Substitutions in a nanobody designed against ThiS

The starting design is a 124-residue nanobody (VHH) that sits against the bacterial thiamine biosynthesis protein ThiS, mainly through its CDR3 loop. All structures and outcomes here are computed from predicted interfaces, not measured.

Target sequence: MNNMNTAPQDTIQVNGHPVPLTEGLSVADAVADLTGRDITAAGRAADGRPLGIAVALDHAVVPRSRWSDTLLEANQTVEIVTAVQGG

Starting design: QVQLQQSGGGLVQAGGSLRLSCAASGRNLRRINMGWFRQAPGKEREFVGGILGSDGSTTYADSVRGRFTISRDDAKATVYLQMNSLKPEDTAVYYCATRPGFVINERESFYKIWGQGTQVTVSS

In silico complex, binder last:
Amino acid sequence: MNNMNTAPQDTIQVNGHPVPLTEGLSVADAVADLTGRDITAAGRAADGRPLGIAVALDHAVVPRSRWSDTLLEANQTVEIVTAVQGG
Amino acid sequence: QVQLQQSGGGLVQAGGSLRLSCAASGRNLRRINMGWFRQAPGKEREFVGGILGSDGSTTYADSVRGRFTISRDDAKATVYLQMNSLKPEDTAVYYCATRPGFVINERESFYKIWGQGTQVTVSS
Repeated sequence: MNNMNTAPQDTIQVNGHPVPLTEGLSVADAVADLTGRDITAAGRAADGRPLGIAVALDHAVVPRSRWSDTLLEANQTVEIVTAVQGG
Repeated sequence: QVQLQQSGGGLVQAGGSLRLSCAASGRNLRRINMGWFRQAPGKEREFVGGILGSDGSTTYADSVRGRFTISRDDAKATVYLQMNSLKPEDTAVYYCATRPGFVINERESFYKIWGQGTQVTVSS
């Protein structure tokens, strides 16, 4: 069977836009794909430069140390926002 | 536990063709993204090409565009790398790998599960 377009695709919302949900997709993976940055297990950019972002999953903040072990599920909402200095 | 089983490869003369296989047994390929990488002796591993699970779209490194083709067989849970018009500089160990995500990524650091590698040798 070659009909990929007739099967339902589970999705998540990222900043209000649906994207396909893949196996084992974590918050860290979503951040990496949105920013183009390589993200370590600790939630830091691999190049050592500050990311300057914060992440909420279903309206609850996800701390950086939990990005890599927080797996996403169908219909969840991920909000990735710029963290402003001086707050 | 995801396992990737690679097959194919070997020795071929320049201008020849080979097909590499990467089986992701028991997986739904529409829900995973697959990349192919290669490492020549003394060089860093480099991206060859990839395929998105969601829509089957493909991307290739410039050095192989037009010569290599990625396809898949969803029923066998297997992704293929068809390599045509092979050159001695294509000699390398070829790896398949998977990543979560929603874009094809060329950086090896984004890939979490790797196949064991398959030697391809192109003689001049």

Numbering runs sequentially along each chain, not by an antibody scheme, and residues belong to the binder unless labelled as the target's. In CDR3, P100 rests on target G24, L25 and D29, the G101 backbone hydrogen-bonds to target T22, and F102 lies between a target strand (V19, P20) and helix (A30, D33). R99 and K112 form salt bridges with target D33 and D29, respectively, while S109 and F110 reach target D38. CDR1 meets target E23, and S54 in CDR2 touches target P20. Each mutant is compared with the parent sequence, the best design so far.

1. True or false: relative to the parent sequence, D55F+P100K+F102L is predicted to favor binding. Result: False; it is predicted to disfavor binding strongly. The mutant has no reliable pose. D55 in CDR2 has no steady contact to lose, so the likelier causes are in CDR3, where a flexible lysine replaces the rigid proline and leucine replaces the aromatic ring between the target's strand and helix.

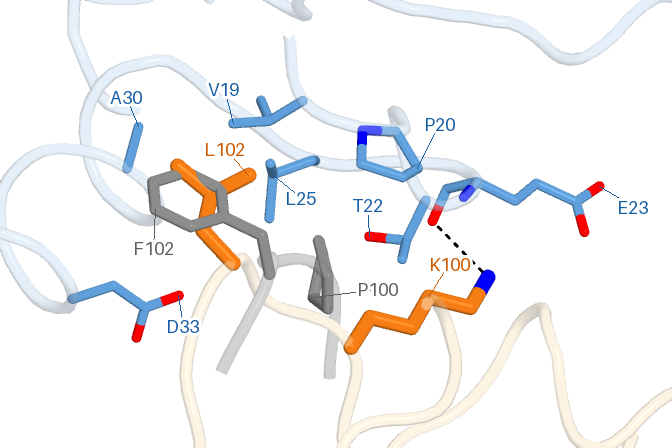
F102L and P100K near target V19, P20, L25 and D33, with old side chains gray, new ones orange and target residues blue. Here and below, any dashes link polar atoms that lie close in one sampled model; a bond that most other predictions lack is treated as absent in the text.

2. Would F102W hurt how this binder sticks to the target? Result: No, it is predicted to help. Tryptophan keeps the contacts of phenylalanine and also reaches target V14 and L25. The larger ring probably fills this hydrophobic patch better, outweighing the loss of the V103 backbone hydrogen bond to target D33. F102W is carried forward.

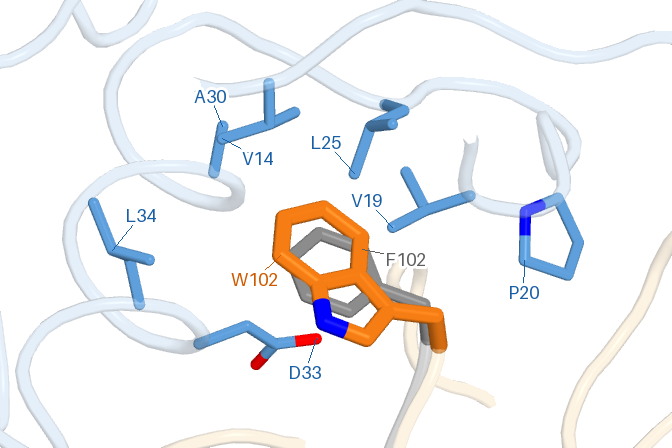
F102W among target V14, V19, P20, L25, A30 and D33.

3. Following G101Y, how does the binder compare with the parent sequence? Result: It is predicted to bind far worse. Glycine holds its backbone against target T22, whereas the tyrosine mutant cannot be placed with confidence. There may be no room for a ring here, or the loop may need a bend that glycine adopts easily.

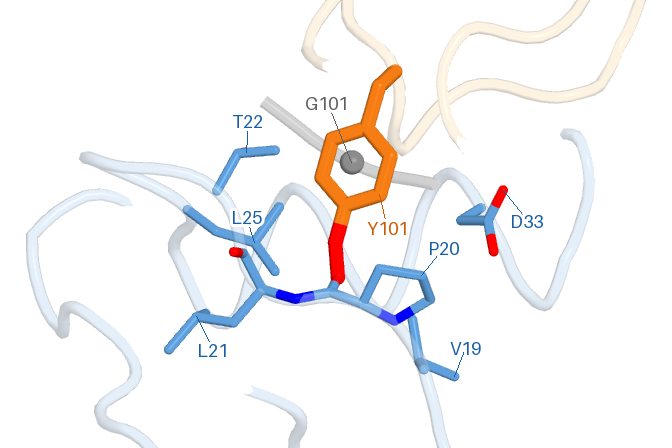
G101Y beside target P20, L21, T22 and L25.

4. Does the N105R+F110L mutant gain or lose affinity for the target? Result: It gains predicted affinity. In CDR3, N105 has no steady contact, but arginine forms a salt bridge with target D33 and hydrogen-bonds to the backbone of target A32 and G36. L110 keeps target D38 while giving up target A32 and R37. V103 regains its bond to target D33, and R107 loses one to target G36. A long cation plausibly suits this acidic helix end, though neither substitution is tested alone. Both are carried forward.

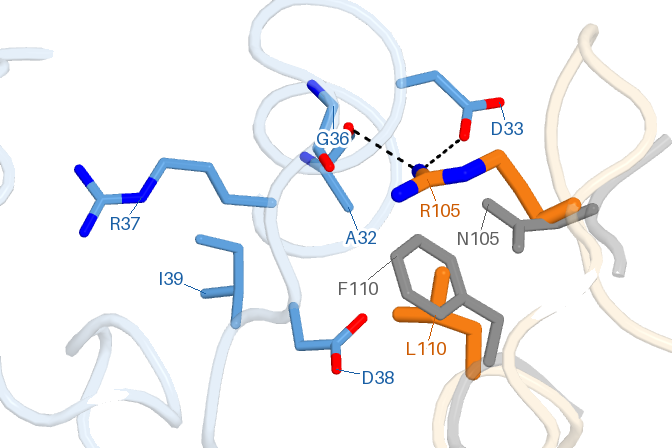
N105R and F110L near target A32, D33, G36, R37 and D38.

5. Does the R31S+K112S mutant bind the target more tightly than the parent sequence? Result: No; predicted binding is much weaker. In CDR1, S31 keeps the backbone hydrogen bond with target E23 but no longer packs against it, and S112 loses the salt bridge to target D29. W102, R105 and L110 also shed contacts. The missing charge pair is a plausible cause, though it is not isolated.

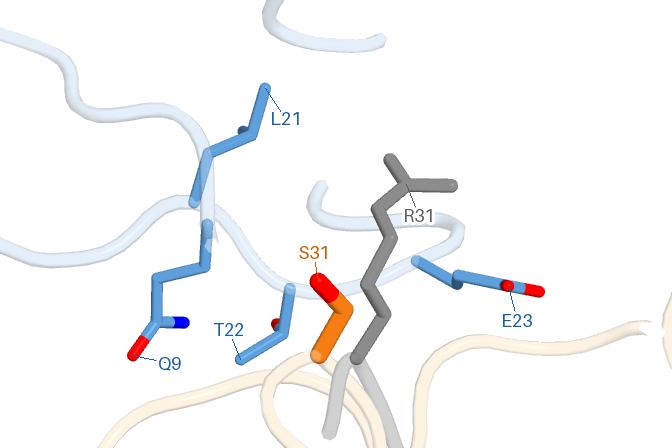
R31S near target Q9, L21, T22 and E23.

6. Compare W102Y+R107Q+S109K with the parent sequence: which binds more tightly? Result: The parent sequence is predicted to. Y102 adds a hydrogen bond to the backbone of target A30 but loses target L25. Further along CDR3, neutral Q107 gives up a salt bridge and packing with target D38, which position 109 only grazes as either serine or lysine. Reduced hydrophobic coverage and a looser hold on that aspartate may both contribute.

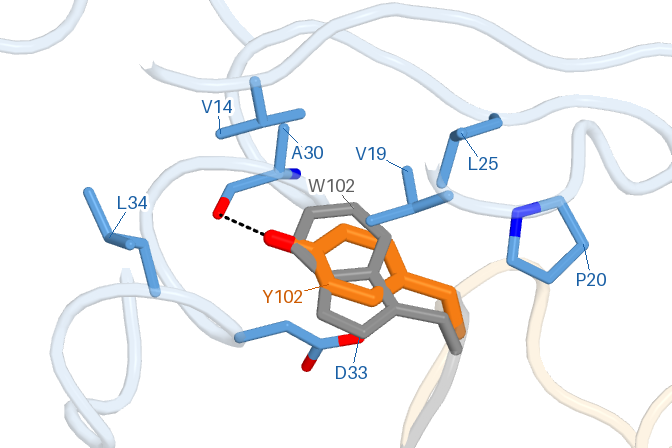
W102Y among target V14, V19, L25, A30 and D33.

7. True or false: R30H+N33H is expected to improve binding over the parent sequence. Result: False; it is expected to weaken binding greatly. In CDR1, R30 brushes target T6 and Q9, and N33 brushes target T22. With the histidines, only the faint touch on target Q9 remains. These small changes do not explain so large a loss.

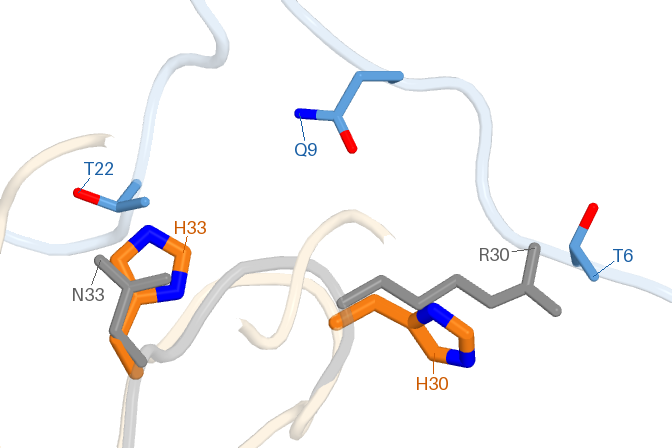
R30H and N33H near target T6, Q9 and T22.

8. Would R31L hurt the binder's hold on the target? Result: No, the prediction shows no real effect. Leucine keeps the backbone bond and packing with target E23 and adds contact with target Q9, to which the R30 backbone now bonds. Positive charge at position 31 appears dispensable. The parent sequence stays.

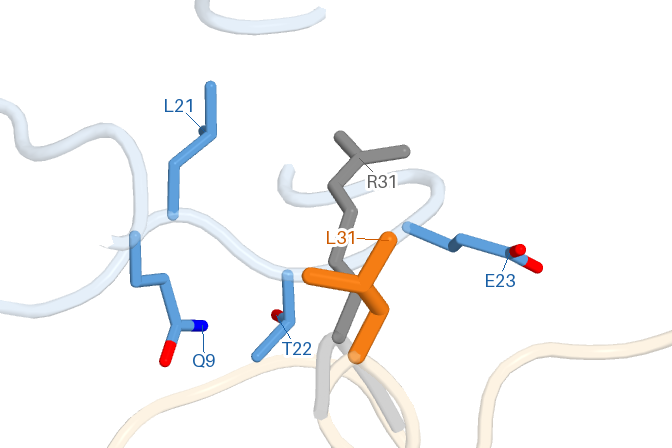
R31L beside target Q9, T22 and E23.

9. Following R31T, how does binding compare with that of the parent sequence? Result: It is predicted to be comparable. Threonine trades packing on target E23 for a hydrogen bond to it, and the backbone bond persists. That main-chain link may be why quite different side chains serve here. R31T is not kept.

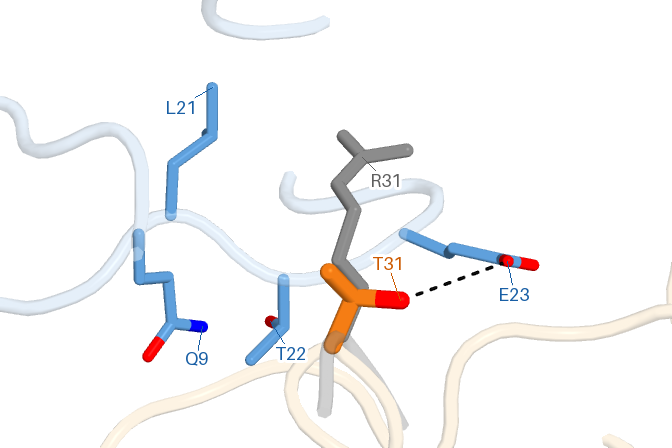
R31T beside target Q9, T22 and E23.

10. Does R27E+S54R+S109G gain or lose affinity? Result: It loses a great deal of predicted affinity. In CDR1, R27E turns a salt bridge with target E23 into a close meeting of negative charges. R54 still rests on target P20, and G109 loses a marginal touch on target D38. The R31 packing on target E23 and the V103 bond to target D33 also disappear. Repulsion is a likely contributor, but the substitutions cannot be separated.

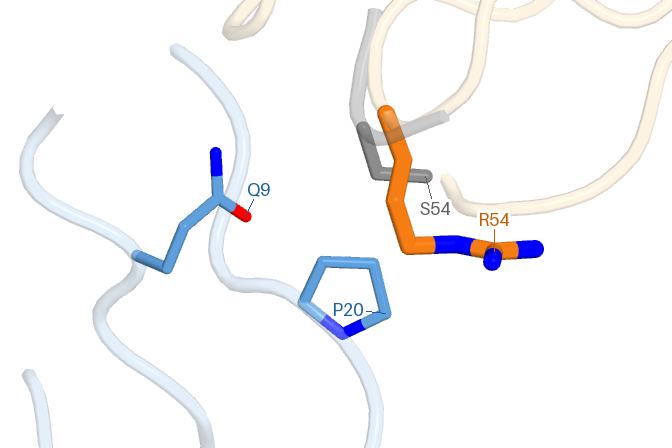
S54R near target Q9 and P20.

11. Does P100V+W102F bind the target more tightly than the parent sequence? Result: No; modelled binding is far weaker, and no dependable pose emerges. In the parent sequence, both residues lie against target L25. Phenylalanine supports a pose in the starting design, so losing proline's backbone constraint probably adds to the cost of the smaller ring.

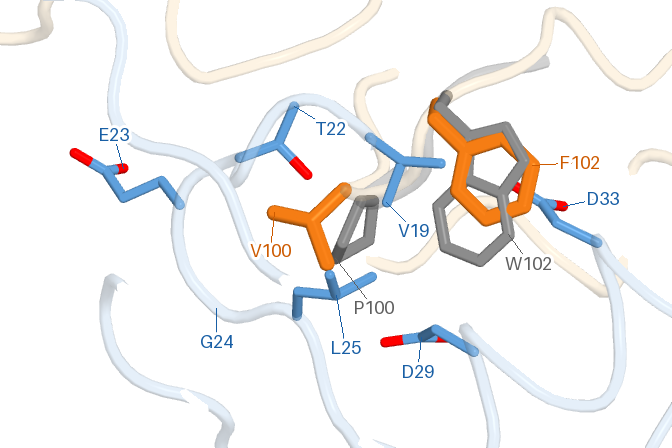
P100V and W102F laid onto the parent sequence's pose, near target V19, G24, L25, D29 and D33.

12. Compare W102F+R107G+L110F with the parent sequence: which holds the target more tightly? Result: The parent sequence does, by prediction. F102 falls short of target V14 and L25, G107 loses the salt bridge and packing with target D38, and F110 touches that aspartate just as leucine does. The loss agrees with mutant 2, although the other substitutions may share in it.

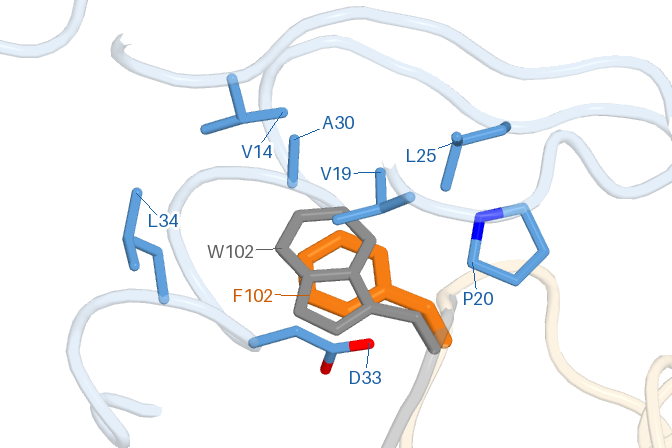
W102F among target V14, V19, P20, L25 and D33.

13. True or false: relative to the parent sequence, R31D+I32Y+L110F is predicted to favor binding. Result: False; it is predicted to disfavor binding strongly. D31 keeps the backbone bond with target E23 but loses the packing, and Y32, like isoleucine, only skims that residue. F110 adds contact with target A32 and R37, while R105 loses its bond to target G36. An aspartate beside the target's glutamate may be unfavorable, though this mutant does not isolate it.

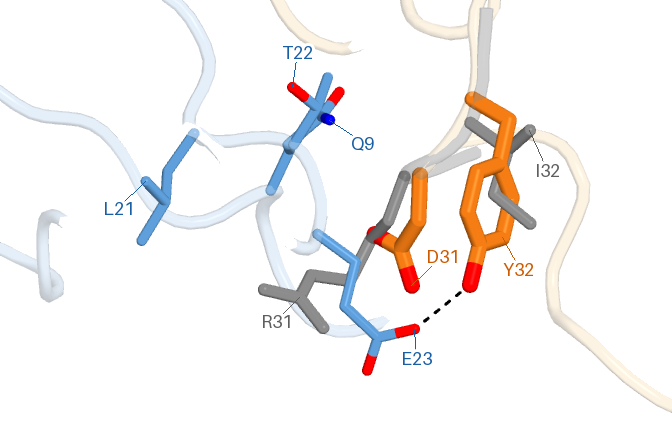
R31D and I32Y near target Q9, T22 and E23.

14. Would R31L+I32Y+R107N hurt how the binder sticks? Result: No, it is expected to help. L31 preserves the backbone bond with target E23, and the packing there passes from position 31 to Y32. N107 stays against target D38, with a hydrogen bond replacing the salt bridge. R30 gains a backbone bond to target Q9, R27 loses its bridge to target E23, and R105 now also pairs with target D38. Since R31L alone is neutral, the gain probably involves I32Y, R107N or the combination. All three are carried forward.

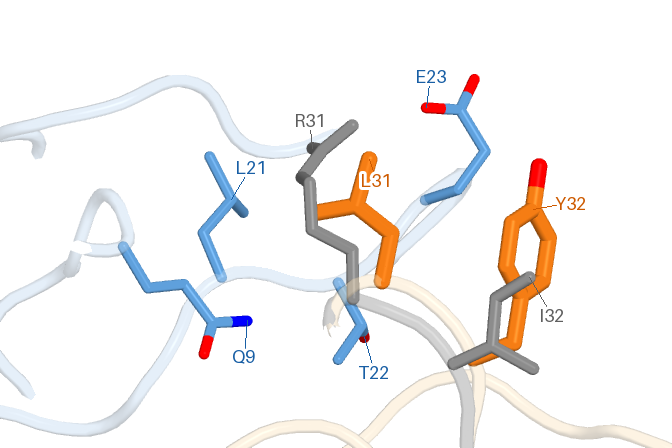
R31L and I32Y near target Q9, T22 and E23.

15. Following R30A+R99Y+R105P, how does the binder compare with the parent sequence? Result: It is predicted to bind much worse, and its placement is uncertain. In the parent sequence, the R30 backbone bonds to target Q9, R99 pairs with target D33, and R105 pairs with target D33 and D38. Removing these charges probably weakens attraction to the acidic surface, and proline may also distort CDR3.

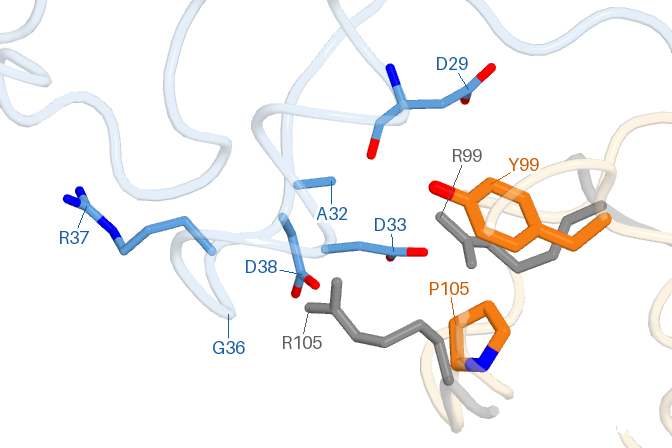
R99Y and R105P laid onto the parent sequence's pose, near target A32, D33, G36 and D38.

16. Does L31P+V103F gain or lose affinity for the target? Result: Its computed affinity falls sharply, with no trustworthy pose. Both original residues bond through their backbones, L31 to target E23 and V103 to target D33. Proline lacks an amide hydrogen and restricts the loop, while phenylalanine may crowd the helix where valine fits. Either could be responsible.

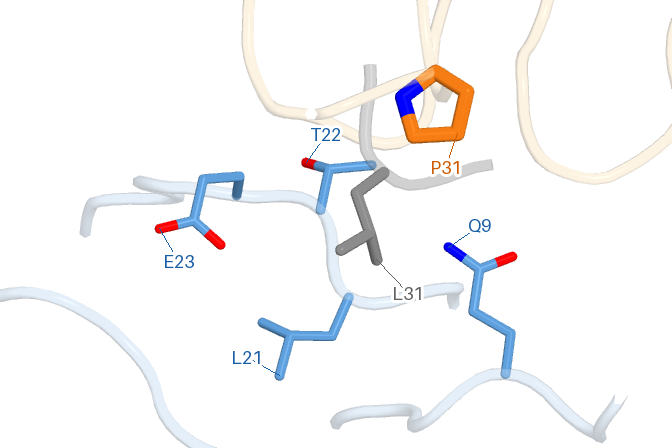
L31P laid onto the parent sequence's pose, near target Q9, T22 and E23.

17. Does P100H+K112Y bind more tightly than the parent sequence? Result: No; predicted binding is much weaker, and the mutant has no well-defined position on the target. The substitutions remove both the proline lying on target G24, L25 and D29 and the lysine paired with target D29. Bulky aromatic rings probably reproduce neither the compact fit nor the charge pair.

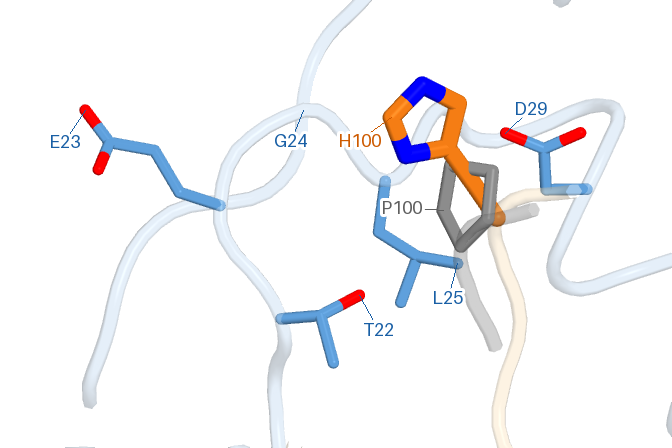
P100H near target G24, L25 and D29.

The best design is mutant 14, which carries R31L+I32Y+F102W+N105R+R107N+F110L relative to the start. It is predicted to bind far better than the starting design, with a confidently modelled interface.

Final design: QVQLQQSGGGLVQAGGSLRLSCAASGRNLRLYNMGWFRQAPGKEREFVGGILGSDGSTTYADSVRGRFTISRDDAKATVYLQMNSLKPEDTAVYYCATRPGWVIRENESLYKIWGQGTQVTVSS

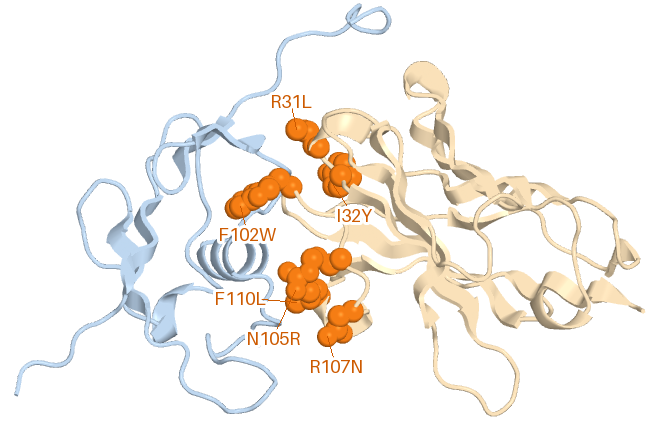
The final complex, with the target pale blue, the binder pale orange and side chains that differ from the start as orange spheres.

Against this target, the predictions favor an interface carried by CDR3. Tryptophan at 102 has the clearest support, covering the hydrophobic patch around target V14, V19 and L25. Beside it, the favored designs keep compact P100, G101 and V103. They meet the acidic target D29, D33 and D38 with positive side chains at 99, 105 and 112, and accommodate asparagine at 107 and leucine at 110. In CDR1, they keep a backbone bond from position 31 to target E23, with arginine, leucine or threonine all acceptable, and the best packs tyrosine at 32 alongside.

The predictions disfavor a smaller ring at 102 and tyrosine at 101. On the less direct evidence of combined substitutions, they also disfavor replacing P100, stripping the charges at 99, 105 or 112, placing acidic residues near target E23, and introducing proline at 31, bulk at 103 or histidines at 30 and 33.